Nanobody substitutions against an LprI-like domain

The site on this target, a lysozyme inhibitor LprI-like N-terminal domain-containing protein, posed a problem of mixed chemistry. Its largely helical surface set leucines among glutamines, glutamates and basic side chains, so a binder had to cover hydrocarbon without stranding polar groups. All structures and binding effects described here were predicted by computation, and none was measured.

Target sequence: MHHQPWIFGLAVTLLLGVGGGSSAARAAPLDCSHIELSEQVDRCAQQDKERADNALNQSYQALLERVHNLYPRSLLQEQEYLGKLKNAQRAWIKYRDSTCVLEAFEVAPGKPAHVTLINRCVTRLSNERSRYLEQLLPQ

Starting nanobody, numbered sequentially rather than by an antibody scheme: DVQLVESGGGLVQPGGSLRLSCAASESIVSTSSMAWYRQGPGEQRELVAVIYRSGSTAYADSVKGRFTISRDNAKNMVYLLMSNLRPEDTAVYYCNRYQADPWGQGTQVTVSS

Structure prediction before any mutation:
């Protein structure tokens, strides 16, 4: 409901050149295996969060198809299962987001480290959720 | 932000055909199962058809054999080909990722003589 996996500014990170042939200077390529600056820590945490959000979506999409395969002759049974799954996922998103706000409490809002703590928490919880979803209805 | 824009609805006689289109604002069609829903006057929204990421499809019993869902991943488009339309197919039709929340405005299909 609330921009779920998009809450933390899933911005279209498309860098566009300005008309007239000008090129915007680009930040140096980010190498998260060789972090030297605090701003790189923050960018890497954002990247990890985006990857975890994508992995969570992929786990959810794979589960949708596993449920279909379980009930190949009954779209009604599939919809019943998926309705409960959707409700559970919405409740889990509320839990995740509230938990991550709590974990970032020690750093004042508006500091880059505050956002990084949220992103790391979201990454951790989302990866845990992906593993849980992957275990539902194995095979 | 993901936006879904439905089009192709209109007024059609019983037995006629229409093709509905759904344009997504981002490359979500290739990574998601996609669905068409419909909502008739005073009714709850109901699932009409699903196309899963694998390409498998499923249909509500009321439309099986008459409707075909398809997609074009390169164009980020989803389609619903409706044939042999009946008055009871009159509804606003919506496209979305299967089991997802944000809804577009839909496209009206009216089947009437």
């Amino acid at each position: 409901m609330h921009h779920q996996p998009w809450i933390f500014g899933l911005a279209v990170t498309l860098l566009l050149g300005v008309g007239g042939g000008s090129s915007a200077a680009r930040a140096a390529p980010l190498d998260c295996s060789h972090i030297e600056l605090s701003e790189q820590v923050d960018r890497c945490a954002q990247q990890d969060k985006e990857r975890a959000d994508n992995a969570l979506n992929q786990s959810y999409q794979a589960l949708l198809e596993r449920v279909h395969n379980l009930y190949p002759r009954s779209l009604l049974q599939e919809q019943e299962y998926l309705g409960k799954l959707k409700n559970a996922q919405r409740a889990w998103i509320k839990y995740r987001d509230s938990t991550c706000v709590l974990e970032a409490f020690e750093v004042a809002p508006g500091k880059p480290a505050h956002v990084t703590l949220i992103n790391r928490c979201v990454t951790r919880l989302s990866n845990e959720r992906s593993r849980y979803l992957e275990q539902l209805l194995p095979q | 932000d993901v936006q879904l824009v439905e089009s192709g609805g209109g007024l059609v006689q019983p037995g006629g055909s229409l093709r509905l289109s759904c344009a997504a604002s981002e490359s979500i069609v290739s990574t998601s199962s996609m669905a068409w829903y419909r909502q008739g006057p005073g009714e709850q929204r109901e699932l009409v058809a699903v196309i899963y990421r694998s390409g498998s499809t499923a249909y509500a019993d009321s439309v099986k054999g008459r409707f075909t869902i398809s997609r074009d991943n390169a164009k980020n488009m989803v389609y619903l080909l409706m044939s042999n339309l009946r008055p009871e197919d009159t509804a606003v039709y919506y496209c979305n990722r299967y089991q997802a929340d944000p809804w577009g405005q839909g496209t009206q299909v009216t089947v009437s003589s």

In the starting model, the nanobody's CDR1 and CDR2 faced the target's Q61, E65 and H68, with CDR2 also reaching E78. CDR3 met target E78 and L82, and its D101 formed salt bridges with target K86 and R90. Framework L47 rested against target L75 and Q79. Each trial altered the reference, meaning the best design up to that point, and was compared with it.

Trial 1 made S33->Y in CDR1, where the serine had a backbone hydrogen bond to target Q61. The variant ranked far worse and was dropped. It could not be placed reliably on the target, perhaps because an aromatic ring did not fit where the backbone approached so closely.

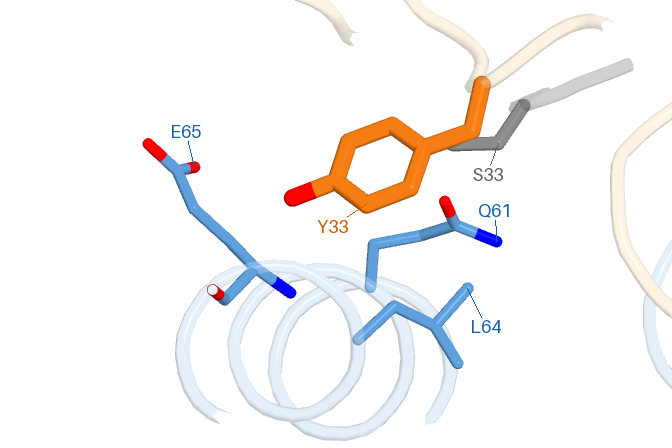
S33->Y near target Q61, L64 and E65, with the old side chain gray, the new one orange and target residues blue. Dashes in these pictures mark polar contacts in a single prediction; the description keeps to bonds found in a majority of the models.

Trial 2 combined Y52->A and S56->I in CDR2. The tyrosine had lain against target E65, H68 and E78 and hydrogen-bonded to the last two, while the serine only grazed E65. The pair was far inferior by the score, with no dependable binding mode, and was discarded. Losing the tyrosine's ring and hydroxyl was the likelier cause, although neither substitution was tested alone.

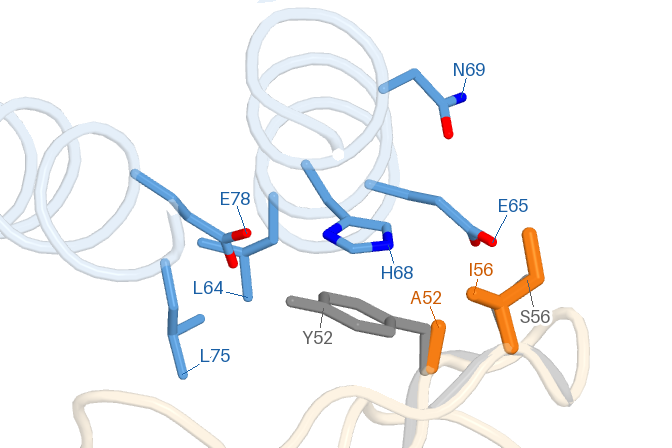
Y52->A and S56->I, overlaid on the reference's pose, near target E65, H68 and E78.

Trial 3 tested R53->H in CDR2, replacing an arginine that leaned on target Q61. It ranked better and became the reference. Histidine kept that contact as the nanobody shifted. Hydrogen bonds appeared from binder T31 to target N57 and from binder Q99 to target K86, both through backbone, and from binder S56 to target E65. Q99 lost touch with target L64. A shorter side chain may have let the loops settle more favorably.

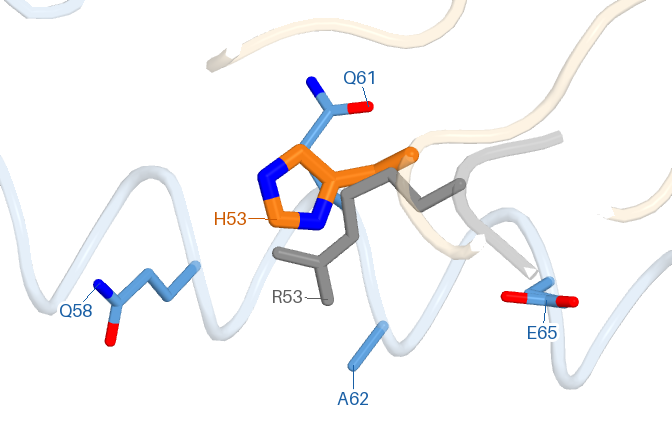
R53->H beside target Q58, Q61 and E65.

Trial 4 introduced S32->Y at a CDR1 serine that only brushed target Q61. The ranking was essentially unchanged, and the reference stood. The ring settled against Q61 and binder Y52 reached target L64, but binder Y98 stopped packing against target E78. The gains and the loss may have cancelled.

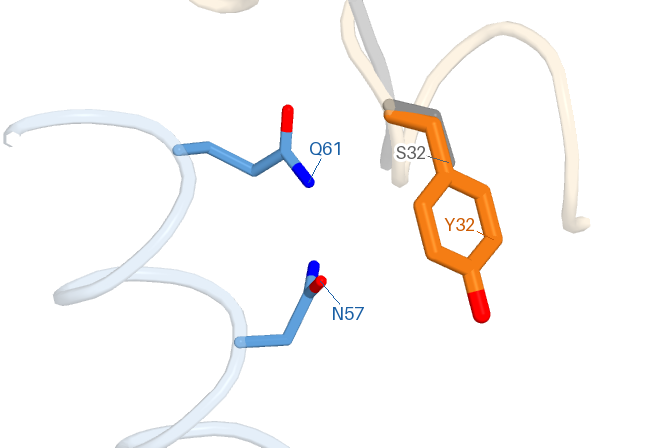
S32->Y beside target N57 and Q61.

Trial 5 paired Q99->F with A100->G in CDR3. The glutamine had touched target L82 and made the backbone hydrogen bond to K86, whereas the alanine had no lasting partner. The variant scored about level and was not kept. In a shifted pose, phenylalanine spread over target Q79, L82, G83 and K86, and glycine skimmed K86. The backbone bond was gone, possibly offsetting the wider coverage.

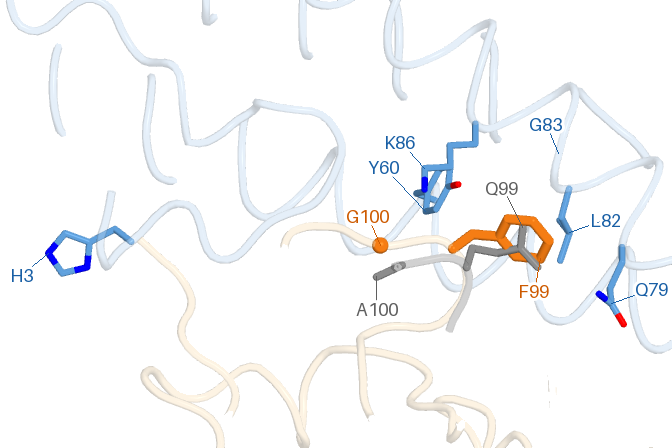
Q99->F and A100->G near target Q79, L82, G83 and K86.

Trial 6 brought together S32->Y, Q99->M and A100->E. The serine had been marginally in contact with target Q61, the glutamine had engaged L82 and K86, and the alanine had been free. This combination was superior by the score, and all three were carried forward. Y32 now lay against target N57, M99 covered Q79 and L82 while keeping the backbone bond to K86, and E100 formed a salt bridge with R90. Flexible methionine plausibly suited the leucine and glutamate the basic patch, but the credit could not be divided.

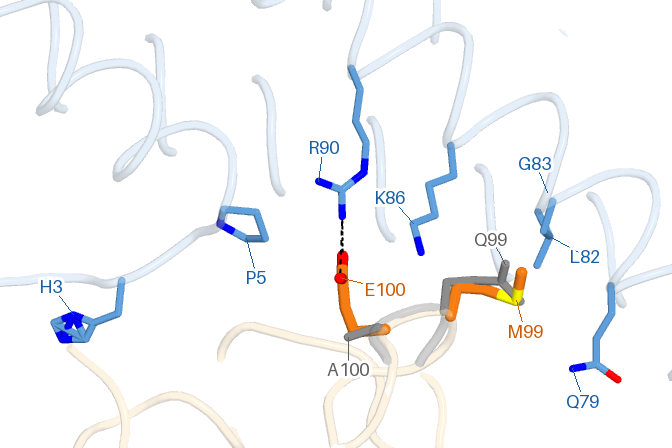
Q99->M and A100->E near target Q79, L82, K86 and R90.

Trial 7 made H53->L in CDR2 and R97->I in CDR3. The histidine had rested on target Q61, and the arginine had no stable contact. The pair ranked better and became the reference. The pose moved, leaving L53 on Q61 and bringing I97 and Y32 against target I7 and Y52 against target L64. A small hydrophobic cluster around I7 may have helped, though neither substitution was isolated.

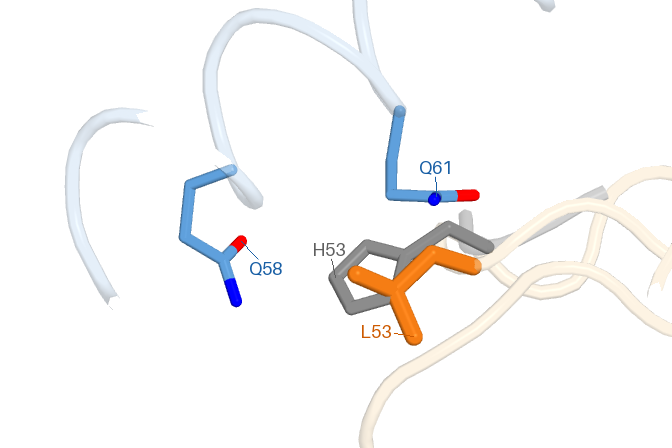
H53->L beside target Q58 and Q61.

Trial 8 applied S33->A, I97->R and E100->G. The serine had hydrogen-bonded to target Q61 through both side chain and backbone, the isoleucine had touched I7, and the glutamate by now bridged K86 and R90. The score hardly moved, so the reference remained. A33 kept only the backbone bond, R97 found no partner, G100 grazed K86, and binder M99 left target Q79. Compensation in the shifted pose may explain the tie: binder D101 paired with K86, Y32 met Q61, and Y98 packed against target E78.

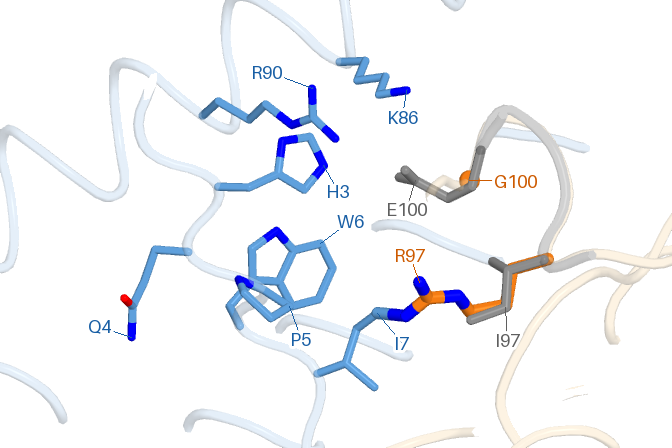
E100->G and I97->R near target I7, K86 and R90.

Trial 9 combined Y32->F, Y52->R and S54->T. Y32 had contacted target I7 and N57. Y52 had covered target L64, E65 and H68 and hydrogen-bonded to H68 and E78, while CDR2's S54 bonded to E65. The variant ranked far worse and was rejected, with no trustworthy placement on the target. As in trial 2, suspicion fell on the loss of Y52, whose flat ring arginine could not reproduce, but the other substitutions may have contributed.

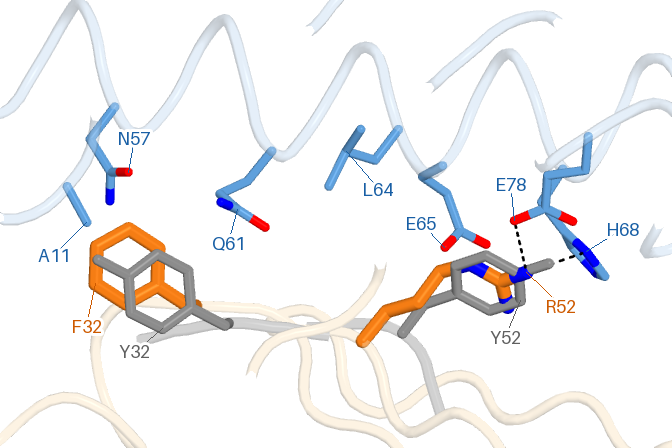
Y52->R and Y32->F near target N57, L64, E65, H68 and E78.

Trial 10 made Y32->V, Y59->V and M99->Q. Y32 had lain on target I7 and N57, CDR2's Y59 had just reached L75, and M99 had engaged Q79, L82 and K86. The result was inferior by the score and was set aside. V32 moved to target Q61 and V59 touched nothing steadily. Q99 kept L82 and K86 and, like binder Y98, hydrogen-bonded to Q79, while binder A58 met target H68. These gains apparently did not repay the lost contacts, which included L47 with Q79 and Y52's hydrogen bond to H68.

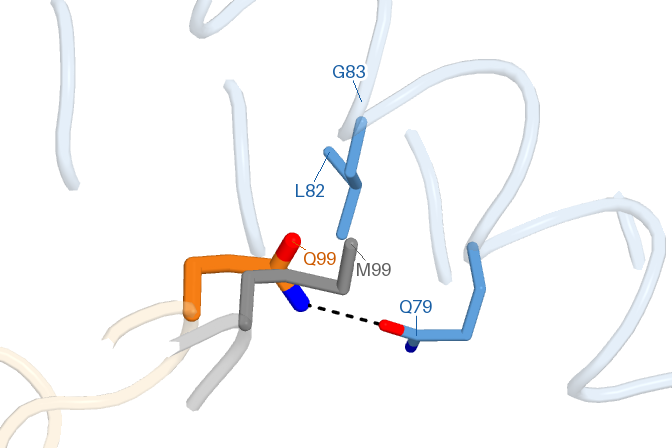
M99->Q beside target Q79, L82 and G83.

Trial 11 tested E100->T alone, at the glutamate paired with target K86 and R90. It ranked worse, leaving the reference in place. The pose shifted and threonine made only glancing contact with K86. The likely cost was the loss of both salt bridges with no other acid stepping in.

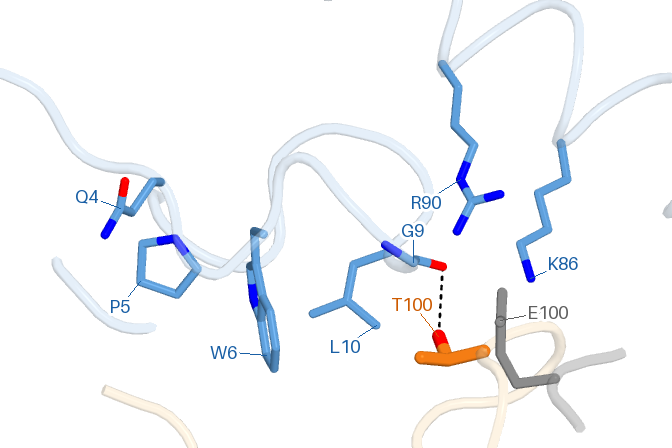
E100->T near target W6, K86 and R90.

Trial 12 made L53->A at the leucine resting on target Q61. The two designs ranked about equally, and leucine was retained. Alanine still touched Q61, although binder Y32 lost target I7. Leucine's bulk therefore seemed to add little.

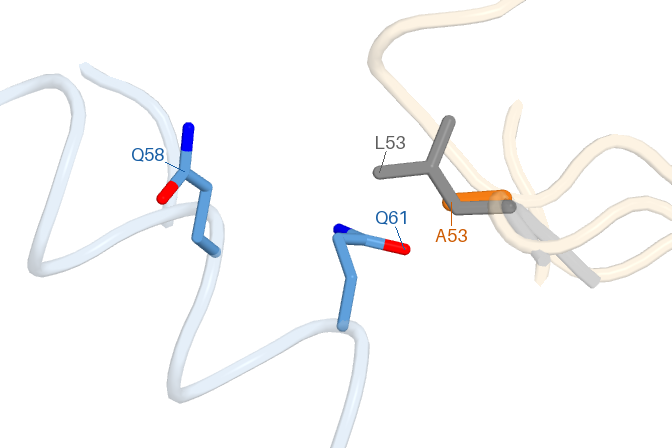
L53->A beside target Q58 and Q61.

Trial 13 joined S33->Q, S56->R and M99->E. The serines had hydrogen-bonded to target Q61 and E65 respectively, and the methionine had engaged Q79, L82 and K86. Far inferior by the score, the variant went no further. Yet Q33 bonded to Q61 and reached L64, R56 formed a salt bridge with E65 and a hydrogen bond to target N69, and E99 added a bond to Q79. Binder Y52 lost L64, but the contacts did not explain so large a fall. Burying a charge beside L82 and crowding at position 33 were possible causes.

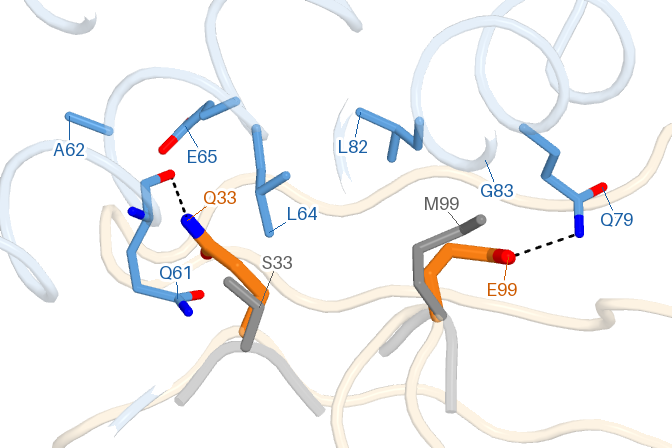
M99->E and S33->Q near target Q61, L64, Q79 and L82.

Trial 14 tried E100->W, again at the partner of target K86 and R90. No real difference in rank emerged, and the reference was kept. Tryptophan lay against target H3 and P5, while binder D101 took over both salt bridges. This suggested that either neighboring position could supply the acid.

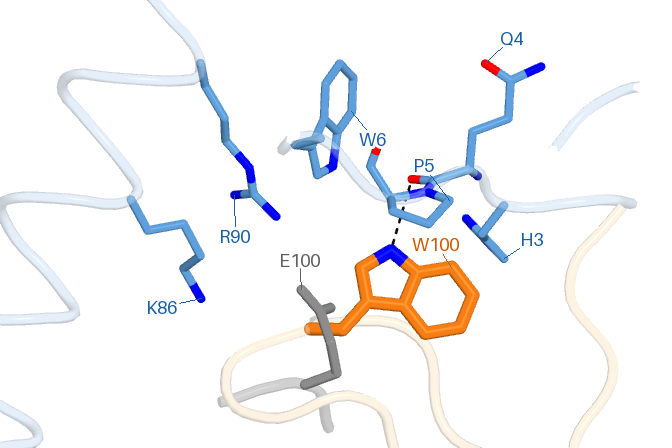
E100->W near target H3, P5, K86 and R90.

Trial 15 paired Y32->S with E100->F, replacing the ring on target I7 and N57 and the acid on K86 and R90. It ranked worse and was not adopted. In a shifted pose, F100 met target W6 and I7 and D101 again supplied both bridges, but S32 only brushed Q61. Binder Y52 lost target L64, and M99 lost Q79 and its backbone bond to K86. With the charges still paired, these losses and the missing Y32 ring were the likelier causes.

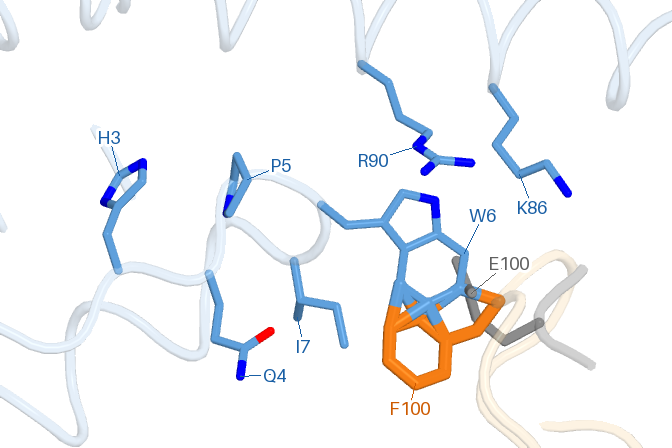
E100->F near target W6, I7, K86 and R90.

The best design overall came from trial 7 and carried S32->Y, R53->L, R97->I, Q99->M and A100->E. It ranked far better than the start, and its interface was predicted with confidence.

Final nanobody: DVQLVESGGGLVQPGGSLRLSCAASESIVSTYSMAWYRQGPGEQRELVAVIYLSGSTAYADSVKGRFTISRDNAKNMVYLLMSNLRPEDTAVYYCNIYMEDPWGQGTQVTVSS

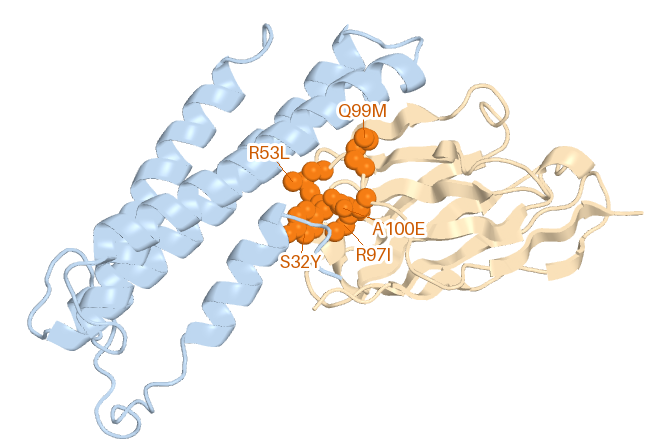
The final complex, with the target pale blue, the nanobody pale orange and side chains differing from the start as orange spheres.

The predictions favored an interface centered on binder Y52, whose ring covered target L64, E65 and H68 and whose hydroxyl could serve the polar groups nearby. Around it, they favored a small residue at binder position 33 beside target Q61, with serines at 54 and 56 bonding to E65. Leucine and alanine both served at 53, where histidine had outranked arginine. Binder Y98 and M99 covered target L82, with Y98 bonding to E78 and M99 making a backbone bond to K86. Target K86 and R90 appeared to want an acid from binder position 100 or 101. Binder Y32 and I97 gave hydrophobic cover to target I7, although I97 could be lost without penalty in one combination.

The predictions argued against tyrosine at 33 and against leaving the basic patch unpaired. With less certainty, because the substitutions came in groups, they also disfavored replacing Y52, shrinking Y32, and combining glutamine at 33 with charges at 56 and 99. Extra contacts alone did not ensure better predicted binding.